# Reshaping a nanobody loop against a HeH/LEM domain

Let's begin with the surface our nanobody covers. The target, a HeH/LEM domain, presents a short, hydrophobic strand beside a helical patch, and the binder's CDR3 loop lies across both. Every structure and binding outcome here is computed rather than measured.

The target sequence: MAILINRTNHAIFFGSTMLVPARPTEVVGKLTDIKKQYPGIASAMTNGLIESVTAKAAAEALSELASKTLEEIQAYAKEKGIDLTGKTTKEEMLAAVSGV

The starting nanobody: QVKLQESGGGLVQPGESLTLSCAVSVRGMTVGPMGWYRQAPGKQREMVASITYGGGTEYLDSVKGRFTVSRDNTKNTVKLQMNSLKPEDTAIYYCNALLSKDGISILYWGQGTQVTVSS

Predicted complex (target, then binder):
């Protein structure tokens, strides 16, 4: 298992995988195999667009995302065109902007 | 560096027309599908029209017959011709494009352009 973080403000796709901004995503397979199958992942990592992280770093990234205020989450959703209608908790809104 | 730039929004009367344009500035990536999305206040963003590199199109049902999407692959420009505009079409209109290189794709968005159809 590899854990990847999209460091851009844009969705990144490879195969059937979508990396939403800022959220750690578990990807099946070894990182070396992923880079062989999708050379753009290797280039994206070299250029700082995608980062491979440890489970500890992934937990820290999730904690940082979760520390956003409700106002910050709503502003981010508006900027990205993400609809929060029907979301009643901070946790639900955070999941929606993170693509979970 | 990738840049999407929308233009052509404005204030119009019902029944009038507007043409939106979006130019994609990019080097070293393939410009794949392009599209137009809109978001009215308090509503979810919705797809209005999309167009593939080969010219295949899809439209939101409520705009079929009124809106036409087209693209110029030599200029990497997508256009939305909006005819018979209605107050319900009032929204911020965003273009997007899926850009690809080396097995990955990145979905880029423009900043949006306001279209207002007065009632």
């Amino acid at each position: 298992m590899a854990i990847l973080i999209n460091r851009t403000n844009h969705a990144i796709f490879f195969g059937s995988t979508m990396l939403v901004p800022a959220r750690p995503t578990e990807v099946v397979g070894k990182l070396t195999d992923i880079k062989k199958q999708y050379p753009g992942i290797a280039s994206a990592m070299t250029n700082g667009l995608i980062e491979s992280v440890t489970a500890k770093a992934a937990a820290e990234a999730l904690s940082e995302l979760a520390s956003k205020t409700l106002e910050e989450i709503q502003a981010y959703a508006k900027e990205k065109g993400i609809d929060l209608t029907g979301k009643t908790t901070k946790e639900e809104m955070l999941a929606a902007v993170s693509g979970v | 560096q990738v840049k999407l730039q929308e233009s052509g929004g404005g204030l119009v009367q019902p029944g009038e027309s507007l043409t939106l344009s979006c130019a994609v500035s990019v080097r070293g990536m393939t410009v794949g599908p392009m599209g137009w999305y809109r978001q009215a206040p308090g509503k979810q963003r919705e797809m209005v029209a999309s167009i593939t590199y080969g010219g295949g199109t899809e439209y939101l049902d409520s705009v079929k017959g009124r809106f036409t999407v087209s693209r110029d692959n030599t200029k990497n420009t997508v256009k939305l011709q909006m005819n018979s505009l209605k107050p319900e079409d009032t929204a911020i209109y965003y273009c997007n494009a899926l850009l690809s290189k080396d097995g990955i794709s990145i979905l880029y968005w423009g900043q949006g352009t306001q279209v207002t159809v007065s009632s």

Numbering runs sequentially along each chain, without an antibody scheme. Binder residues 102, 105 and 107 form backbone hydrogen bonds with target G40, F13 and A11, respectively. Throughout, positions 98–108 are the binder's, all in CDR3, and lower numbers are the target's. Each round modifies the best design so far, our reference.

## 1. G103I and Y108Q

G103 only grazes F13, F14 and Y38, while Y108 rests against H10. For the binder carrying both substitutions, predicted association is strongly disfavored relative to the reference. No reliable pose emerges, so we cannot tell whether the added bulk or the lost ring matters more.

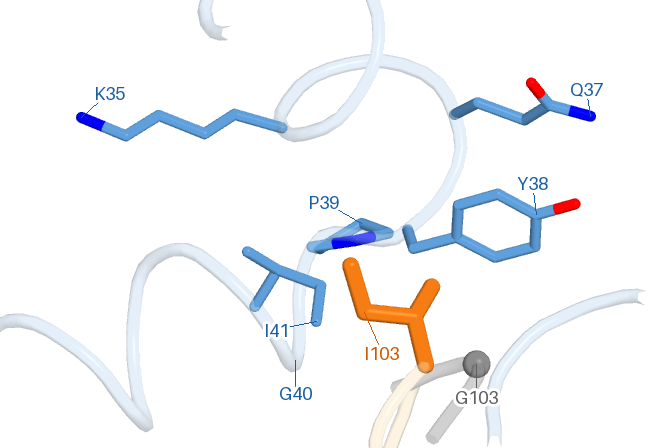
G103I overlaid on the earlier pose near Y38, P39 and G40, with the old side chain gray, the new one orange and target residues blue. The close-ups each come from a single predicted structure, whose polar contacts are dashed; some don't hold up in repeat predictions, and the text doesn't count them.

## 2. L98R

L98 packs against the ring of F13. With arginine here, the binder ends up binding better in the model, and L98R joins the reference. R98 still contacts F13. Its positive charge may suit the electron-rich aromatic face, though the contacts alone don't explain the gain.

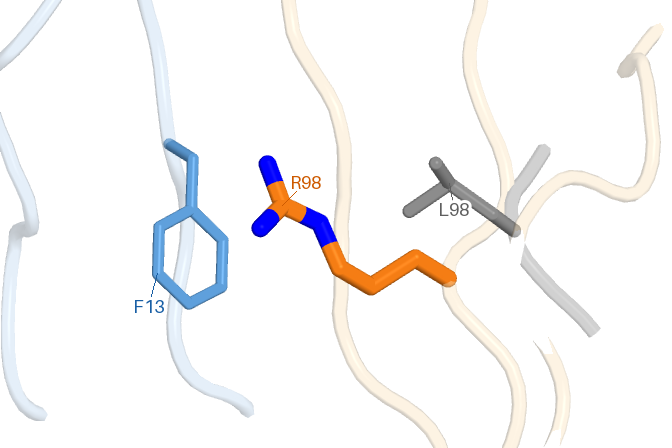
L98R beside target F13.

## 3. G103F and I106A

G103 makes only glancing contacts, and I106 now leans on H10. Built from the reference, this variant is predicted to be the far weaker binder. It has no dependable pose. Alanine may leave too little packing surface, but the phenylalanine could also be responsible.

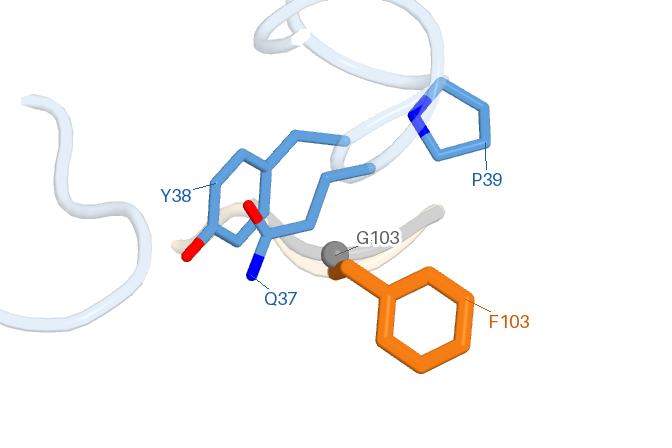
G103F with target Q37, Y38 and P39.

## 4. I104V and I106Y

I104 nestles among I12, F14, G40 and I41, while I106 touches H10. This form is computed to perform better than the reference, so we keep both substitutions. V104 retains just G40 and I41, and Y106 packs against I12. Perhaps the smaller valine makes room for a broad ring on the strand, but neither change is tested alone.

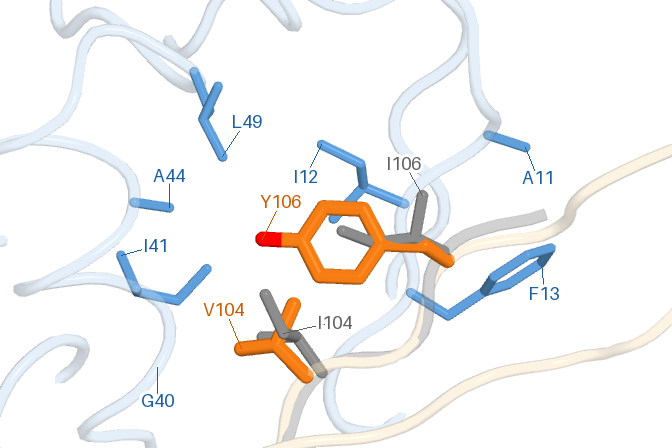
I104V and I106Y amid target I12, F13, G40 and I41.

## 5. D102Y and G103M

D102 contacts P39 and bonds to the G40 backbone, while G103 skims the surface. The predicted verdict is greatly reduced binding. Y102 preserves both interactions and M103 reaches Y38, yet the pose moves. Two larger neighbors may be hard to seat together.

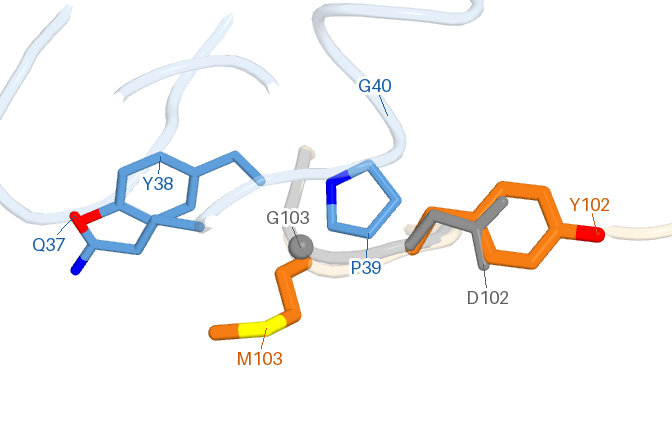
D102Y and G103M near target Y38, P39 and G40.

## 6. L107I

L107 packs on A11, and its backbone bonds to H10 and A11. The L107I variant should, by the model, bind less tightly than the reference. Isoleucine keeps all these contacts and adds F13, so an extra contact is no guarantee. Branching next to the backbone may fit this spot less well.

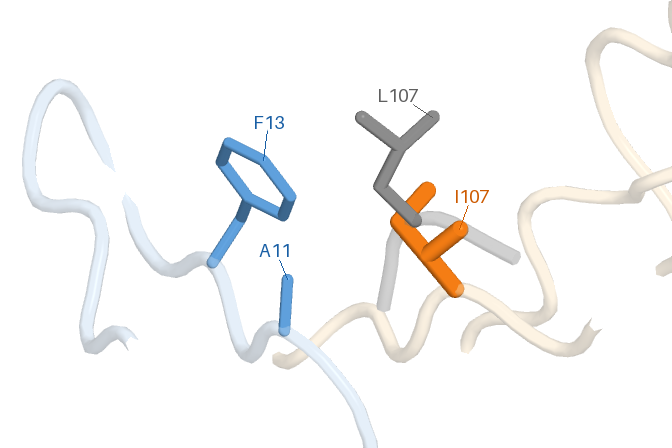
L107I beside target A11 and F13.

## 7. G103P and S105G

G103 brushes the target, and S105 pairs its backbone with F13. For this pair, computed association is heavily disfavored relative to the reference. The model finds no convincing pose. Proline restricts a backbone and glycine loosens it, so either might disturb the pairing with the strand.

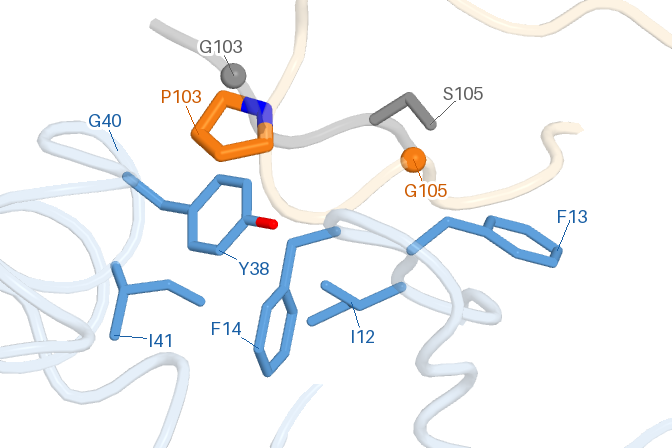
G103P and S105G overlaid on the earlier pose near F13, F14 and Y38.

## 8. G103A and L107R

G103 has little contact, while L107 sits on A11. With these substitutions, the binder ends up with worse predicted binding. A103 touches Y38, and R107 keeps the backbone bonds, contacts F13 and forms a salt bridge with D83. However, it stops packing on A11, a loss that an exposed salt bridge may not repay. Alanine's share is unknown.

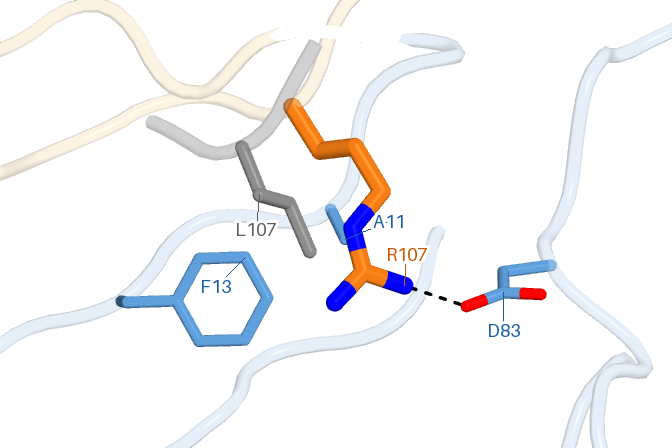
L107R with target A11, F13 and D83.

## 9. D102T and G103Y

D102 engages P39 and G40, and G103 lies loosely by Y38. The resulting variant is modelled as much the weaker binder. Without a trustworthy pose, we have no contacts to explain it. Branched threonine might alter the loop's turn, or the tyrosine might fit poorly in this combination.

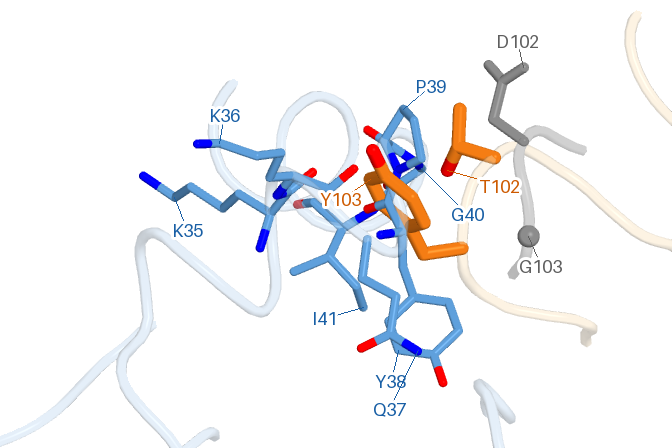
D102T and G103Y overlaid on the earlier pose near Y38, P39 and G40.

## 10. R98K and G103Y

R98 lies against F13, and G103 again offers only light contact. This form is predicted to outperform the reference, and both substitutions carry forward. The pose shifts, K98 stays on F13, and Y103 packs against Y38 and P39. Aromatic rings often sit well against tyrosine and proline, although lysine may share the credit. Notice that the same tyrosine appeared in round 9, so its companions evidently matter.

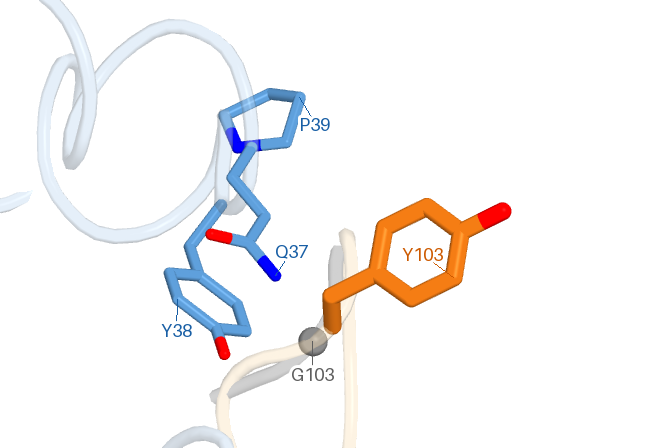
G103Y with target Q37, Y38 and P39.

## 11. Y103W and S105Y

Y103 spans Y38 and P39, while S105 bonds to the F13 backbone. The computed verdict is reduced binding. W103 keeps Y38 but loses P39, and Y105 holds the backbone bond without gaining any packing. The lost proline contact or the unused bulk could account for the decline.

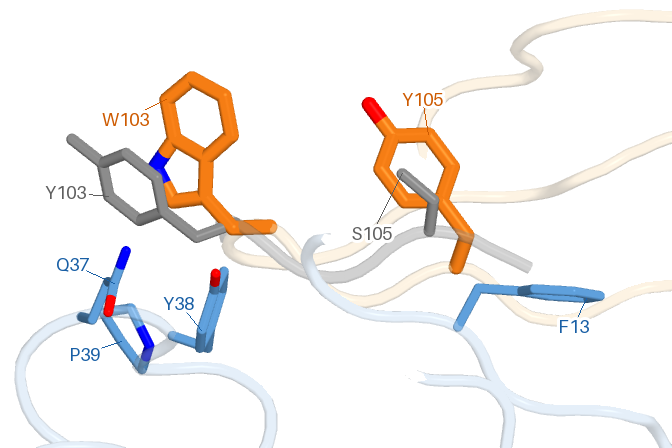
Y103W and S105Y near target F13, Y38 and P39.

## 12. L107V and Y108W

L107 rests on A11, and Y108 on H10. We expect this variant to bind less tightly than the reference. V107 keeps leucine's contacts and adds F13, while W108 stays against H10. The resemblance to round 6 hints again at unfavorable branching, though tryptophan may contribute.

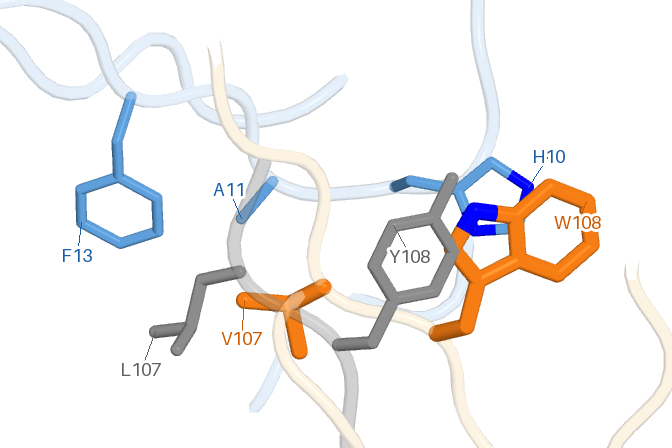
L107V and Y108W with target H10, A11 and F13.

## 13. D102N and Y108I

D102 meets P39 and G40, and Y108 covers H10. For this binder, predicted association falls far below that of the reference. Both new residues keep those contacts, but L107 loses its backbone bond to H10. Replacing the neighboring ring may unsettle that end of the loop, and removing aspartate's charge could matter too.

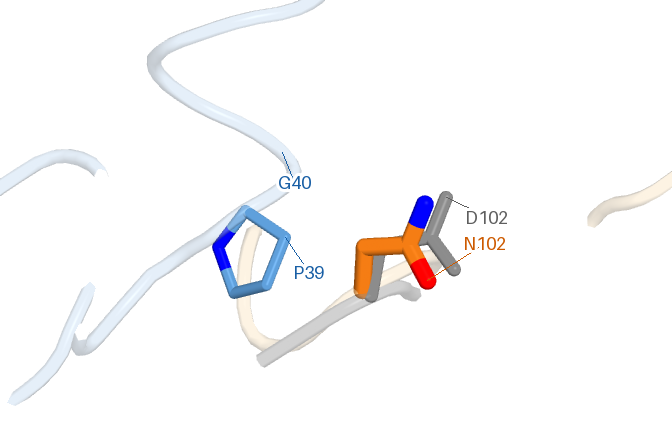
D102N beside target P39 and G40.

## 14. S105T and Y106K

S105 bonds to F13, and Y106 packs against I12. Here the binder ends up binding far worse in the calculation. No pose is reliable. Charged lysine seems a poor partner for hydrophobic I12, but we cannot separate its effect from threonine's.

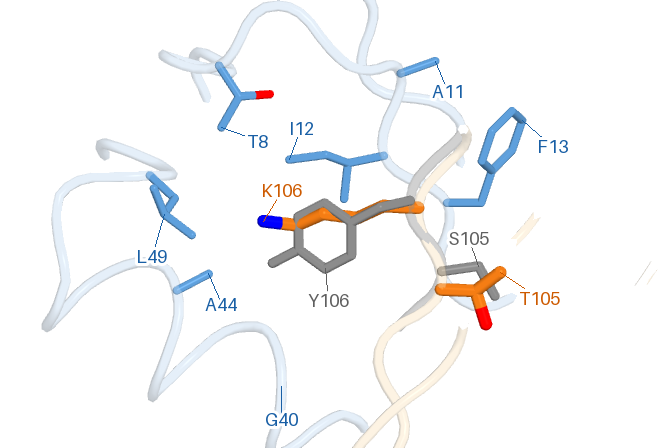
S105T and Y106K overlaid on the earlier pose near A11, I12 and F13.

## 15. L107S

L107 supplies packing on A11 and two backbone bonds. Made from the reference, the serine variant is predicted to be much the weaker binder. Both bonds survive, but the packing disappears. This single substitution suggests that backbone pairing here needs the support of a nonpolar side chain.

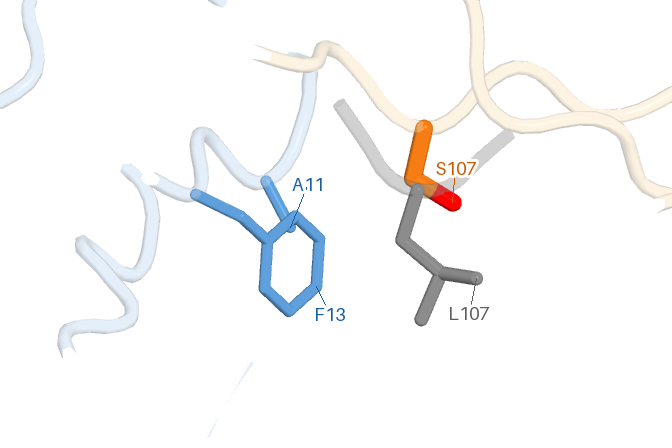
L107S beside target A11 and F13.

## 16. Y103G and V104I

Y103 lies against Y38 and P39, and V104 against G40 and I41. With both starting residues restored, this form is computed to perform far worse than the reference. I104 regains F14, but G103 merely grazes the target. Losing the ring is a plausible cause, although the larger isoleucine may also fit less well.

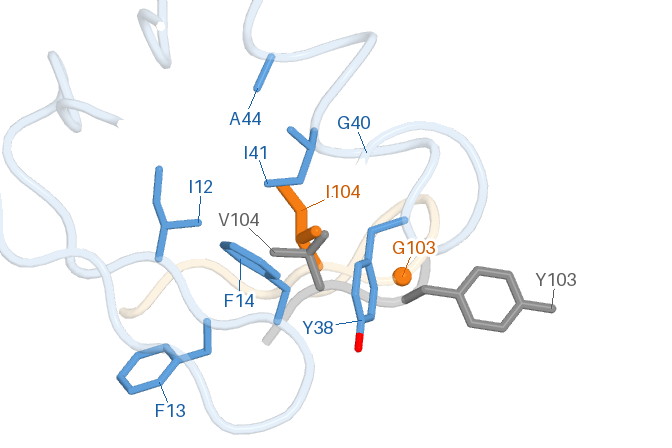
Y103G and V104I near target F14, Y38, G40 and I41.

## What this target wants

The best design comes from round 10 and carries L98K, G103Y, I104V and I106Y. It has a confidently modelled interface and far better predicted binding than the start.

The final sequence: QVKLQESGGGLVQPGESLTLSCAVSVRGMTVGPMGWYRQAPGKQREMVASITYGGGTEYLDSVKGRFTVSRDNTKNTVKLQMNSLKPEDTAIYYCNAKLSKDYVSYLYWGQGTQVTVSS

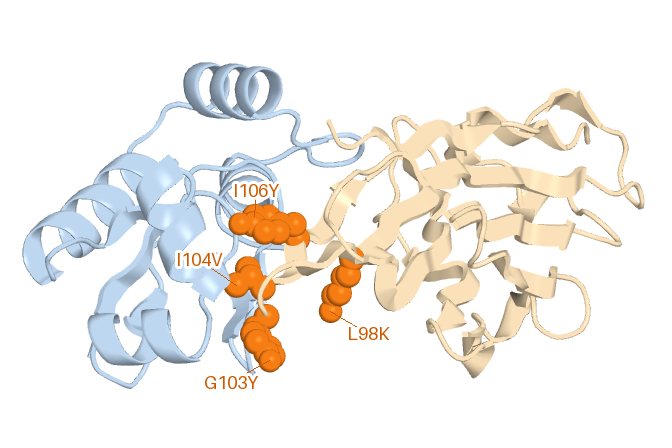
The whole final complex, with the target pale blue, the binder pale orange and side chains that differ from the start as orange spheres.

The predictions favor a CDR3 that holds its backbone bonds from 102 to G40, 105 to F13, and 107 to H10 and A11. Around that framework, they favor a long, positive side chain at 98 against F13, and leucine at 107 against A11. They also favor tyrosine at 103 over Y38 and P39, compact valine at 104 against G40 and I41, and tyrosine at 106 on I12, though these arrive in paired substitutions.

D102, S105 and Y108 are best retained, since every variant replacing them fares worse in the model, albeit always alongside another change. Avoid small polar residues or branching next to the backbone at 107, and be wary of trading its A11 packing for a salt bridge. On this surface, the predictions seem to reward a well-fitted side chain more than an additional contact.